The target is an archaeal HicB family antitoxin from a type II toxin-antitoxin system.

Target sequence: MRSFLVSIQKEDKFFVARCPELGVTSQGKTLEEAQTNIKEAIELYIESFGEDLPREISKPFWTTVEVAHA

Starting antibody Fv, with each chain numbered sequentially: VH: QVQLVQSGAEVKKPGSSVKVSCKASGYGFGFFILSWVRQAPGQGLEYLGYIFPDNGRANYNDKFKGRVTITADKSTSTAYMELSSLRSEDTAVYYCARNGSDGPVKGFEVWGQGTMVTVSS VL: DVVMTQSPLSLPVTLGQPASISCRSSQSLLSSSGNTYLYWFQQRPGQSPRRLIYKVSNRASGVPDRFSGSGSGTDFTLKISRVEAEDVGVYYCMQARRNPFTFGQGTKLEIK

In silico complex, binder last:
Amino acid sequence: MRSFLVSIQKEDKFFVARCPELGVTSQGKTLEEAQTNIKEAIELYIESFGEDLPREISKPFWTTVEVAHA
Amino acid sequence: QVQLVQSGAEVKKPGSSVKVSCKASGYGFGFFILSWVRQAPGQGLEYLGYIFPDNGRANYNDKFKGRVTITADKSTSTAYMELSSLRSEDTAVYYCARNGSDGPVKGFEVWGQGTMVTVSS
Amino acid sequence: DVVMTQSPLSLPVTLGQPASISCRSSQSLLSSSGNTYLYWFQQRPGQSPRRLIYKVSNRASGVPDRFSGSGSGTDFTLKISRVEAEDVGVYYCMQARRNPFTFGQGTKLEIK
């Protein structure tokens, strides 16, 4: 089991999911659909290139930071 | 409209190479895998390989090991399939195909018109 | 490689009657995520293939509801409830669970 960071943002009519580590992108009409689709795309990527992936050293994290603006 | 438009028919001699192009329009080229499939006259479909256009990585059917190269140019939204060391058995219609617009794993929704490659001496 | 075996390879059918095409895979097409990567395509004479069914039973956009897919694991079926003249062509199953993706031999549907 290996974790990949995915960001999902609504872009026009679709939710676009991006996996920057693999350069894999997908989309869906709902957030849940986009999550399912990017997972399936990553699974296909792993099926094809899984032996070439570097070992996972530590579990990655996303975070947000708030900053003041004018 | 999502479209895949392929380059024109080619006649080649044994031992040469062919490069077929597939120009995509109407969608985000990097969002979906793009595959190549061929069909010899009167025969079924045979998968050649696919590419993730965003990262440029390709996977190939081992039957064609060393003879097939699949590439993509994001700046022109065009994928290419090159088959080298051609034999008469490589005579076929070559198709590019892409997953559906609403998901990368919904199979080959959009197909190019096909490119006839004839290998004869 | 996963071998996909279709039956029958030739299917003459009377207009308005049902048709059924079997597809068997040499390995399970079920993924750890619970998806089964089995697809059906139609190729009308002189045309590019067209997707009919994705992931076993989901009809593609624009495909009439007389087409249905079913099955699990290694055994799958495409059914046409009432064959129409426009259904003439060759039908292929395909798996995308394992590389390389592989197709069945094709089933030629003809009106008798």

Every structure and binding effect described here is computed, not measured.

## Design 1: heavy D54W + light R98A

In the starting design, heavy Asp54 rests against target Gly23, and light Arg98 forms a salt bridge with target Glu47. For heavy D54W + light R98A, predicted binding is lower, so the starting design stays. The variant yields no reliable pose. Tryptophan may be too bulky, or the arginine's charge may be missed, but the two substitutions cannot be separated.

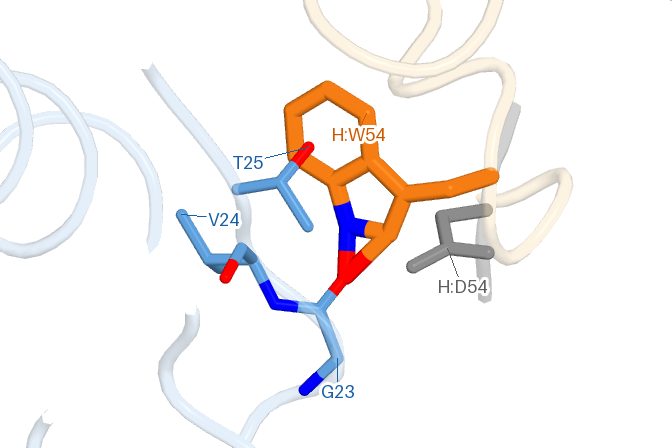
Heavy D54W appears with the old side chain in gray, the new one in orange, and target Gly23, Val24 and Thr25 in blue. In every panel, a dashed line is a polar contact in that particular model; only those that persist from model to model count as bonds in the text.

## Design 2: light K55F

Light K55F replaces a lysine that pairs with target Glu40. The expectation is that binding is essentially unchanged, and lysine is retained. Phenylalanine only grazes Glu40, which suggests that the salt bridge contributes little net stability.

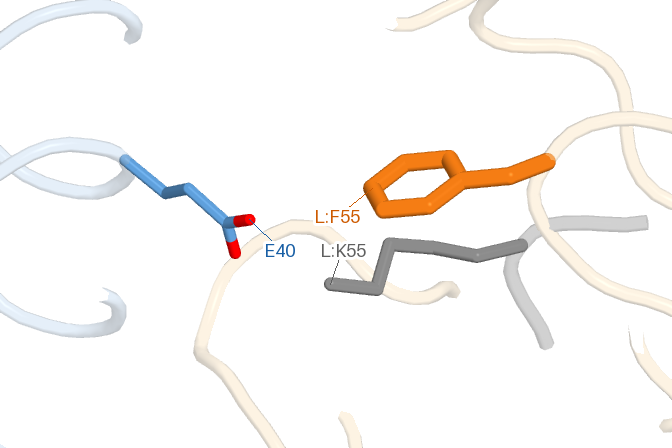
Light K55F is shown beside target Glu40.

## Design 3: heavy Y50T

Heavy Y50T removes a tyrosine that lies against target Leu44 and hydrogen-bonds to target Ser48. Compared with the starting design, the computed outcome is neither gain nor loss, and tyrosine stays. Threonine makes no lasting contact, and heavy Pro104 loses its packing against target Asn37. The contacts do not explain why these losses are tolerated.

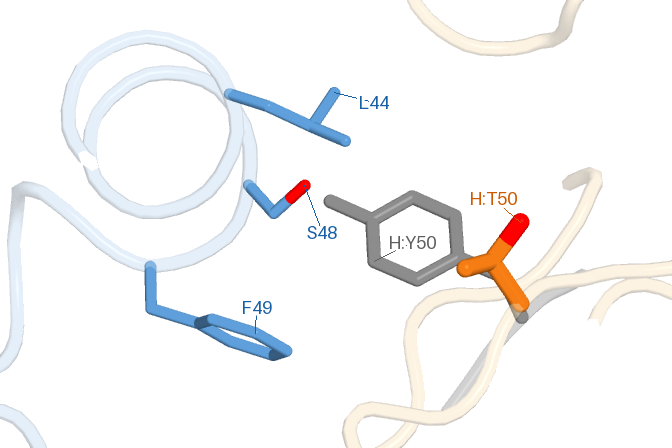
Heavy Y50T is shown with target Leu44, Ser48 and Phe49.

## Design 4: heavy R57I

Heavy Arg57 packs against target Tyr45 and Phe49, hydrogen-bonds to that tyrosine and forms a salt bridge with target Asp52. The substitution R57I is predicted to destabilize binding and is set aside. No dependable pose emerges, but a short, branched hydrocarbon probably cannot replace arginine's combination of reach, hydrogen bonding and charge.

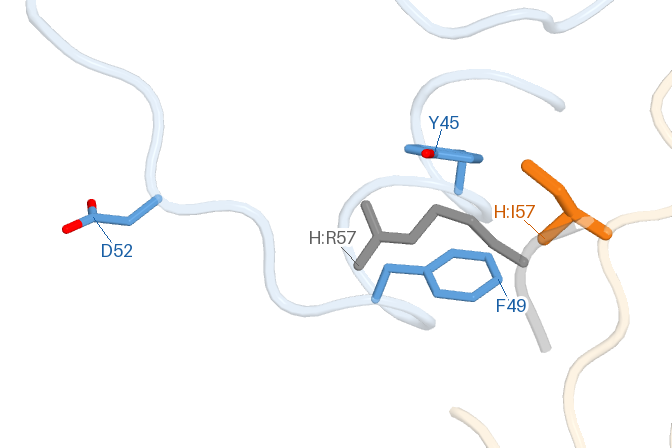
Heavy R57I is shown with target Tyr45, Phe49 and Asp52.

## Design 5: heavy K106R

Heavy Lys106, in CDR-H3, forms a salt bridge with target Glu33. For K106R, modelled binding is higher, and this becomes the best design so far.

Arginine keeps the charge but changes partners, pairing with target Glu47 and packing against target Leu44. Heavy Val105 gains contact with target Asn37, while heavy Pro104 loses its packing against target Asn37 and Ala41, and light Arg98 gives up its bridge to Glu47. The longer side chain probably suits a stretch of helix where a hydrophobic residue and an acid lie a turn apart.

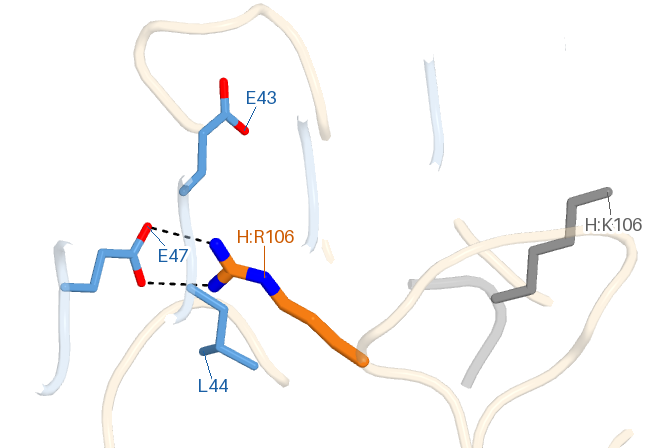
Heavy K106R is shown with target Glu43, Leu44 and Glu47, the old binder superimposed on the new pose.

## Design 6: heavy D102N

Heavy D102N neutralizes an aspartate that now only brushes target Glu33. The prediction is that binding stays about the same, so aspartate remains. Asparagine makes glancing contact with target Ser26, Glu33 and Asn37, and heavy Val105 no longer packs against Asn37. Charge seems to matter little at this position.

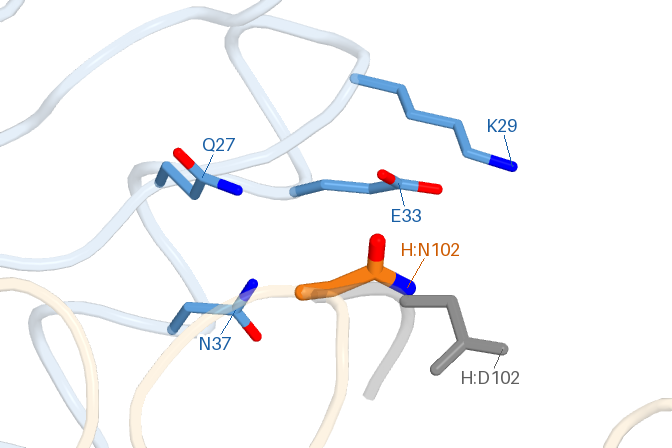
Heavy D102N is shown with target Gln27, Lys29, Glu33 and Asn37.

## Design 7: light R97A

Light R97A truncates a CDR-L3 arginine that now scarcely reaches target Glu47. Against the best design so far, the predicted outcome is a draw, and the substitution is not kept. Alanine is similarly marginal. With heavy Arg106 engaging Glu47, this additional positive charge is probably dispensable.

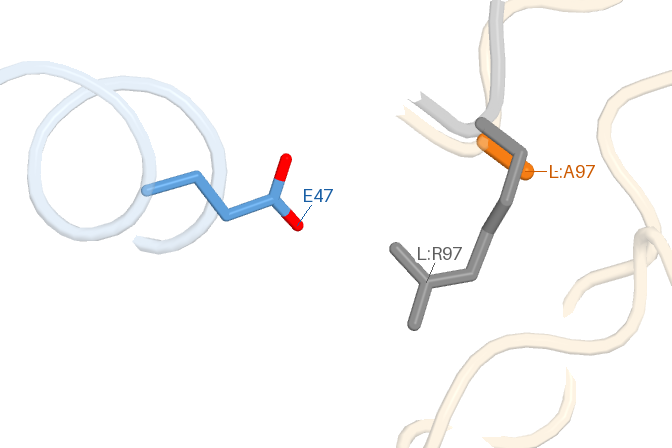
Light R97A is shown beside target Glu47.

## Design 8: heavy F31H

Heavy F31H changes a CDR-H1 ring that sits on the target's strand residues Val16 and Thr25. The computed verdict is strongly stabilizing, and His31 joins heavy Arg106 in the best design so far.

Histidine preserves that packing, extends it to target Gln27 and hydrogen-bonds to the glutamine. The likely advantage is that imidazole offers both a flat face and polar nitrogens, matching a partly polar surface to which a phenyl ring offers only packing.

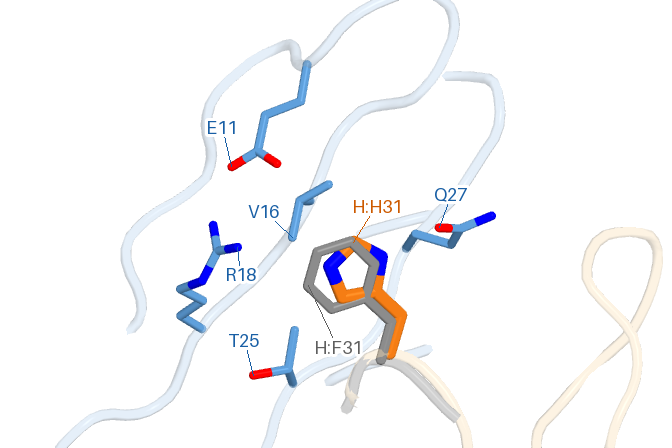
Heavy F31H is shown with target Glu11, Val16, Arg18, Thr25 and Gln27.

## Design 9: heavy F52I

Heavy Phe52, in CDR-H2, nestles against target Val24, Leu44, Tyr45 and Phe49. For F52I, predicted binding is lower, so phenylalanine stays. Isoleucine retains only the Tyr45 contact, and heavy Asn55 loses its hydrogen bond to the backbone of target Gly23. Hydrophobicity alone appears insufficient, since covering this patch seems to require a broad ring.

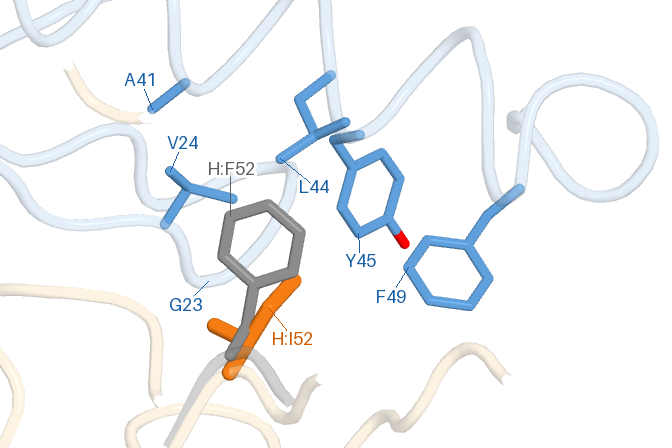
Heavy F52I is shown with target Gly23, Val24, Ala41, Leu44, Tyr45 and Phe49.

## Design 10: light K55Y

Light K55Y exchanges the lysine paired with target Glu40 for tyrosine. Binding is expected to be about unchanged, and lysine remains. Tyrosine hydrogen-bonds to Glu40, light Tyr37 packs against that glutamate, and heavy Ser101 meets target Phe14. Taken with K55F, this suggests a permissive position where charged, polar and nonpolar side chains serve similarly.

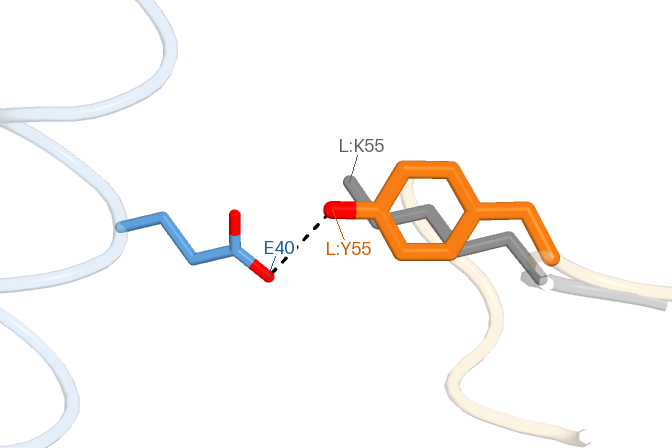
Light K55Y is shown beside target Glu40.

## Design 11: heavy R106M

Heavy R106M replaces the arginine spanning target Leu44 and Glu47. Relative to the best design so far, the modelled outcome is a large loss, and arginine is retained.

Methionine finds no stable partner, and the binder shifts. Heavy His31 trades its hydrogen bond with target Gln27 for one with Glu11 and leaves Thr25, while heavy Tyr50 leaves Leu44. New contacts from heavy Arg57 to the target's Leu22 backbone and from heavy Pro104 to target Asn37 do not compensate. Arginine's charged tip probably helps position the whole interface.

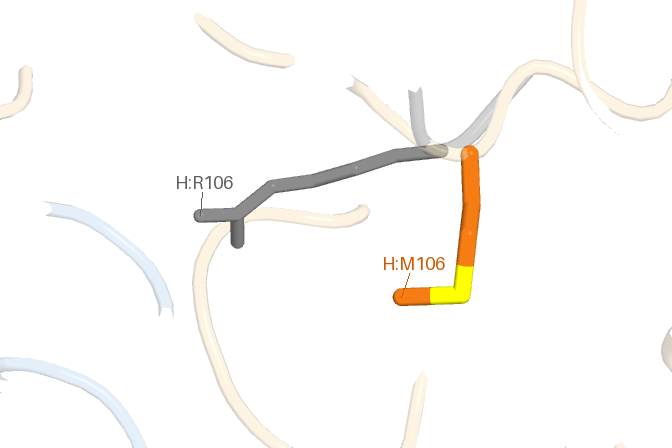
Heavy R106M is shown with the old binder superimposed on the new pose and no target residue near enough to draw.

## Design 12: heavy F32Y + A58I

Heavy F32Y + A58I enlarges both a phenylalanine lying against target Gln27 and an alanine just touching target Phe49. The pair is predicted to be strongly destabilizing and is dropped. Crowding at either site is plausible, but without a trustworthy pose or separate substitutions, the cause remains open.

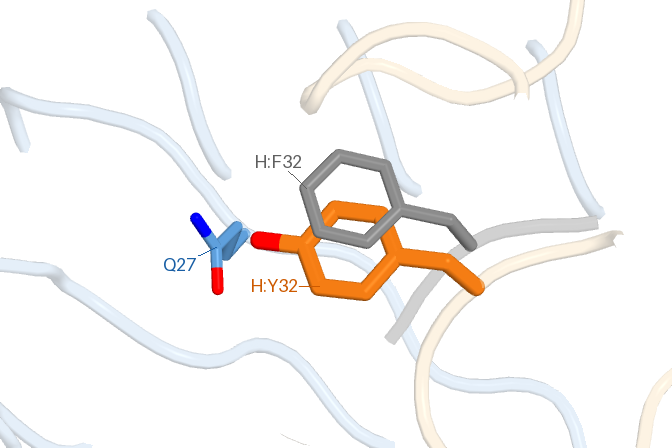
Heavy F32Y is shown beside target Gln27, the variant superimposed on the earlier design's pose.

## Design 13: heavy I33M

Heavy Ile33 packs against target Leu44. For I33M, computed binding is much lower, and isoleucine stays. Methionine merely skims target Phe49, and heavy Phe52 also loses its Leu44 contact. Although the two side chains are similar in size, the compact, branched isoleucine probably fits this site better than a flexible chain does.

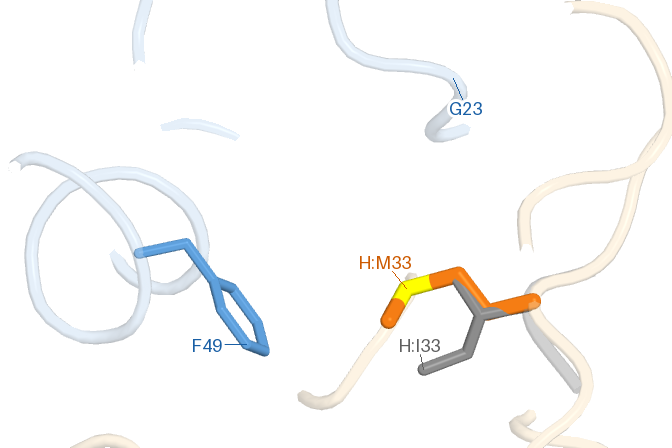
Heavy I33M is shown with target Gly23 and Phe49, the old binder superimposed on the new pose.

## Design 14: heavy F52H + R106H

Heavy F52H + R106H replaces both the ring against target Val24, Leu44, Tyr45 and Phe49 and the arginine against target Leu44 and Glu47. The prediction is that binding weakens greatly, so neither substitution is kept.

In a shifted pose, heavy His52 contacts target Val24 and Thr25 and bonds to the latter's backbone, while heavy His106 has no persistent partner. As with R106M, heavy His31 moves its hydrogen bond to target Glu11, and heavy Tyr50 leaves Leu44. The resemblance suggests that losing arginine contributes, although F52H may also be costly.

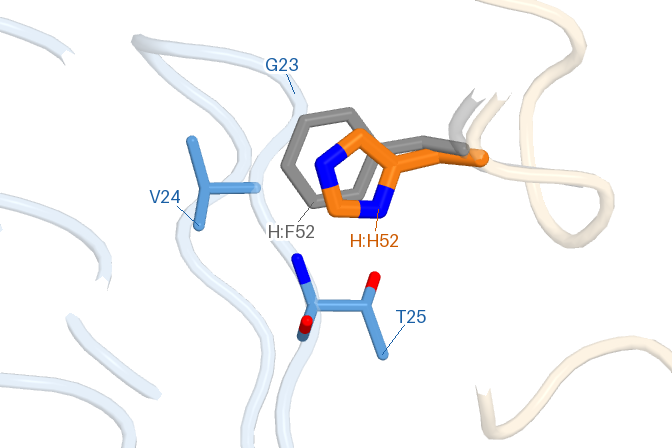
Heavy F52H is shown with target Gly23, Val24 and Thr25, the old binder superimposed on the new pose.

## Design 15: heavy G30T + P104D

Heavy G30T + P104D alters a glycine that grazes target Thr25 and a proline that lightly touches target Asn37 and Glu40. Against the best design so far, the predicted outcome is a gain, and both substitutions are carried forward.

The direct contacts do not explain it: threonine remains marginal, and aspartate sits near Glu40, a like charge. Elsewhere, heavy Asp54 gains packing against target Gly23, and heavy Ser101 meets target Gln27 and bonds through its backbone to Asn37, although heavy Phe52 leaves target Leu44. The loops may settle more favorably, but neither substitution can be credited alone.

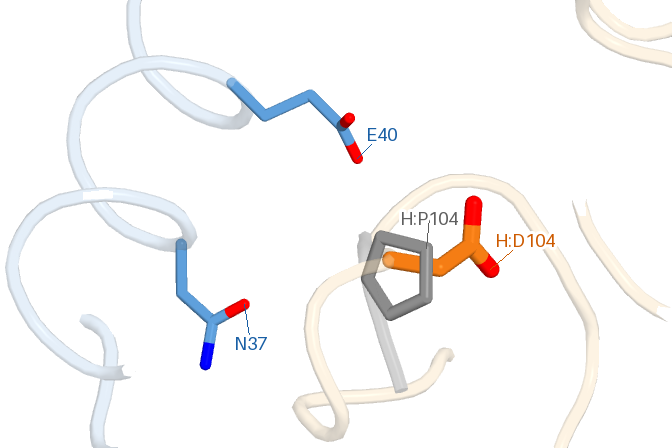
Heavy P104D is shown with target Asn37 and Glu40.

## Design 16: light S33A

Light S33A removes the hydroxyl from a CDR-L1 serine that now hardly contacts target Glu43. The modelled verdict is neutral for binding, and serine stays. Alanine touches Glu43 just as lightly, so the hydroxyl appears to add little.

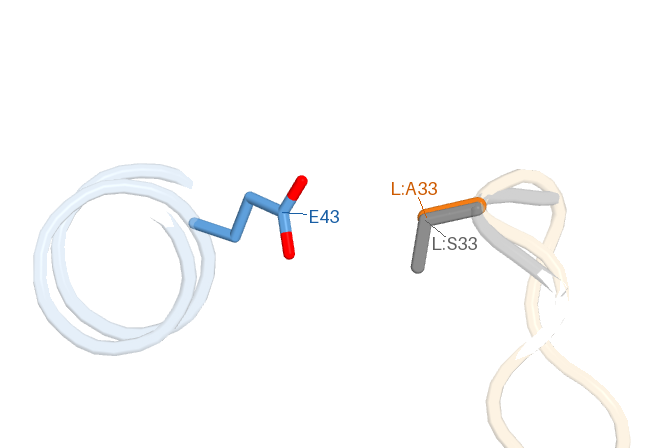
Light S33A is shown beside target Glu43.

## Design 17: heavy H31Y + V105P

Heavy His31 covers target Val16, Thr25 and Gln27, hydrogen-bonding to the last. Heavy Val105 packs against target Asn37, Glu40 and Ala41, and its backbone bonds to Glu40. For H31Y + V105P, predicted binding is much lower, and the pair is set aside.

Tyrosine keeps Val16 and Thr25 but bonds to target Glu11 and Arg18 instead of Gln27. Proline, which lacks a backbone amide hydrogen, retains only packing against Glu40 and Ala41. Heavy Ser101 also leaves Gln27, and heavy Gly103 loses its backbone bond to Asn37. Either substitution could account for the decline.

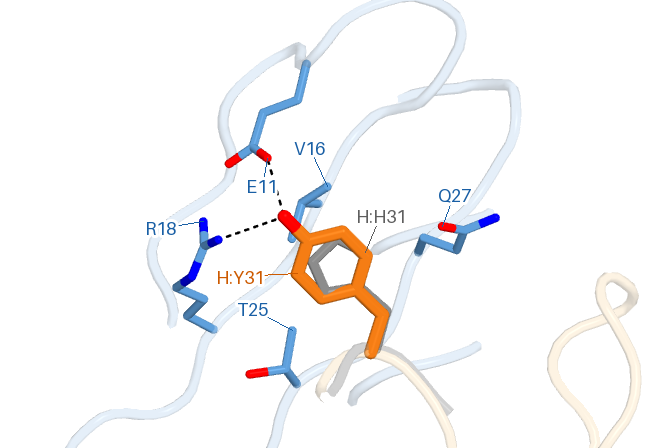
Heavy H31Y is shown with target Glu11, Val16, Arg18, Thr25 and Gln27.

## Design 18: heavy T30V

Heavy T30V exchanges a hydroxyl for a methyl group on a residue that only brushes target Thr25. The expectation is that binding holds steady, and threonine remains. Valine makes the same slight contact, suggesting that the hydroxyl is unimportant here.

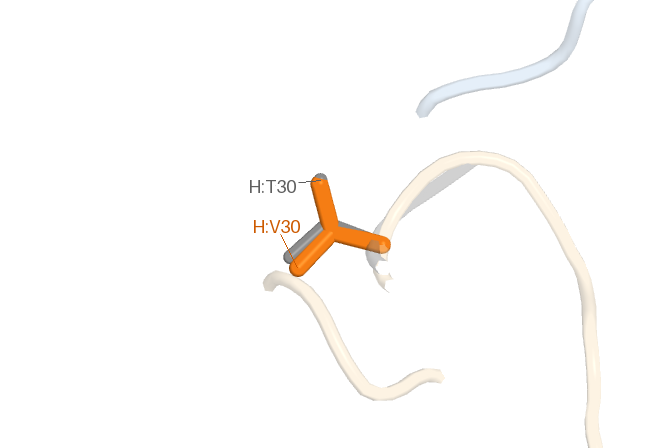
Heavy T30V is shown with no target residue near enough to draw.

## What the target wants from a binder

The best design overall is design 15, which carries heavy G30T + F31H + P104D + K106R and is predicted to bind far better than the starting design.

Final sequence: VH: QVQLVQSGAEVKKPGSSVKVSCKASGYGFTHFILSWVRQAPGQGLEYLGYIFPDNGRANYNDKFKGRVTITADKSTSTAYMELSSLRSEDTAVYYCARNGSDGDVRGFEVWGQGTMVTVSS VL: DVVMTQSPLSLPVTLGQPASISCRSSQSLLSSSGNTYLYWFQQRPGQSPRRLIYKVSNRASGVPDRFSGSGSGTDFTLKISRVEAEDVGVYYCMQARRNPFTFGQGTKLEIK

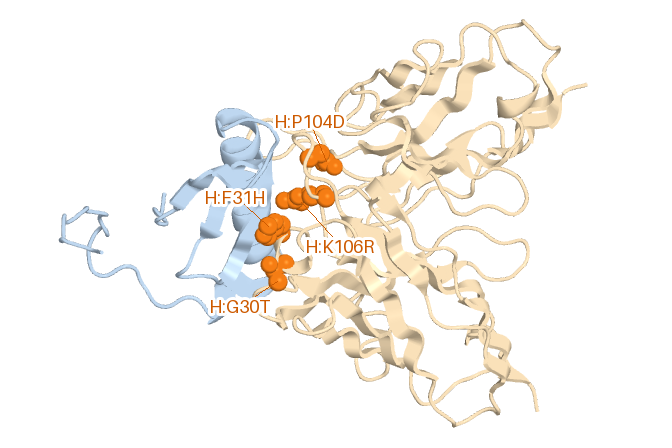
The final complex is shown with the target in pale blue, the binder in pale orange and the side chains that differ from the start as orange spheres.

The predictions favor an interface carried mainly by the heavy chain. On the target's strands, they favor histidine at heavy 31, which combines packing with a hydrogen bond to Gln27. On its helical face, they favor arginine at heavy 106 for Leu44 and Glu47, and arginine at heavy 57 for Tyr45, Phe49 and Asp52. The target's hydrophobic patch is best served by a broad nonpolar ring at heavy 52 and branched isoleucine at heavy 33. Heavy Thr30 and Asp104 are supported only as a pair, and the case for keeping heavy Phe32 and Val105 also rests on combined substitutions.

Heavy 30, 50 and 102 and light 33, 55 and 97 tolerate the single substitutions tried. The predictions argue against removing either key arginine, against treating hydrophobic side chains as interchangeable and, more tentatively, against disturbing the backbone hydrogen bonds from CDR-H3 to target Asn37 and Glu40.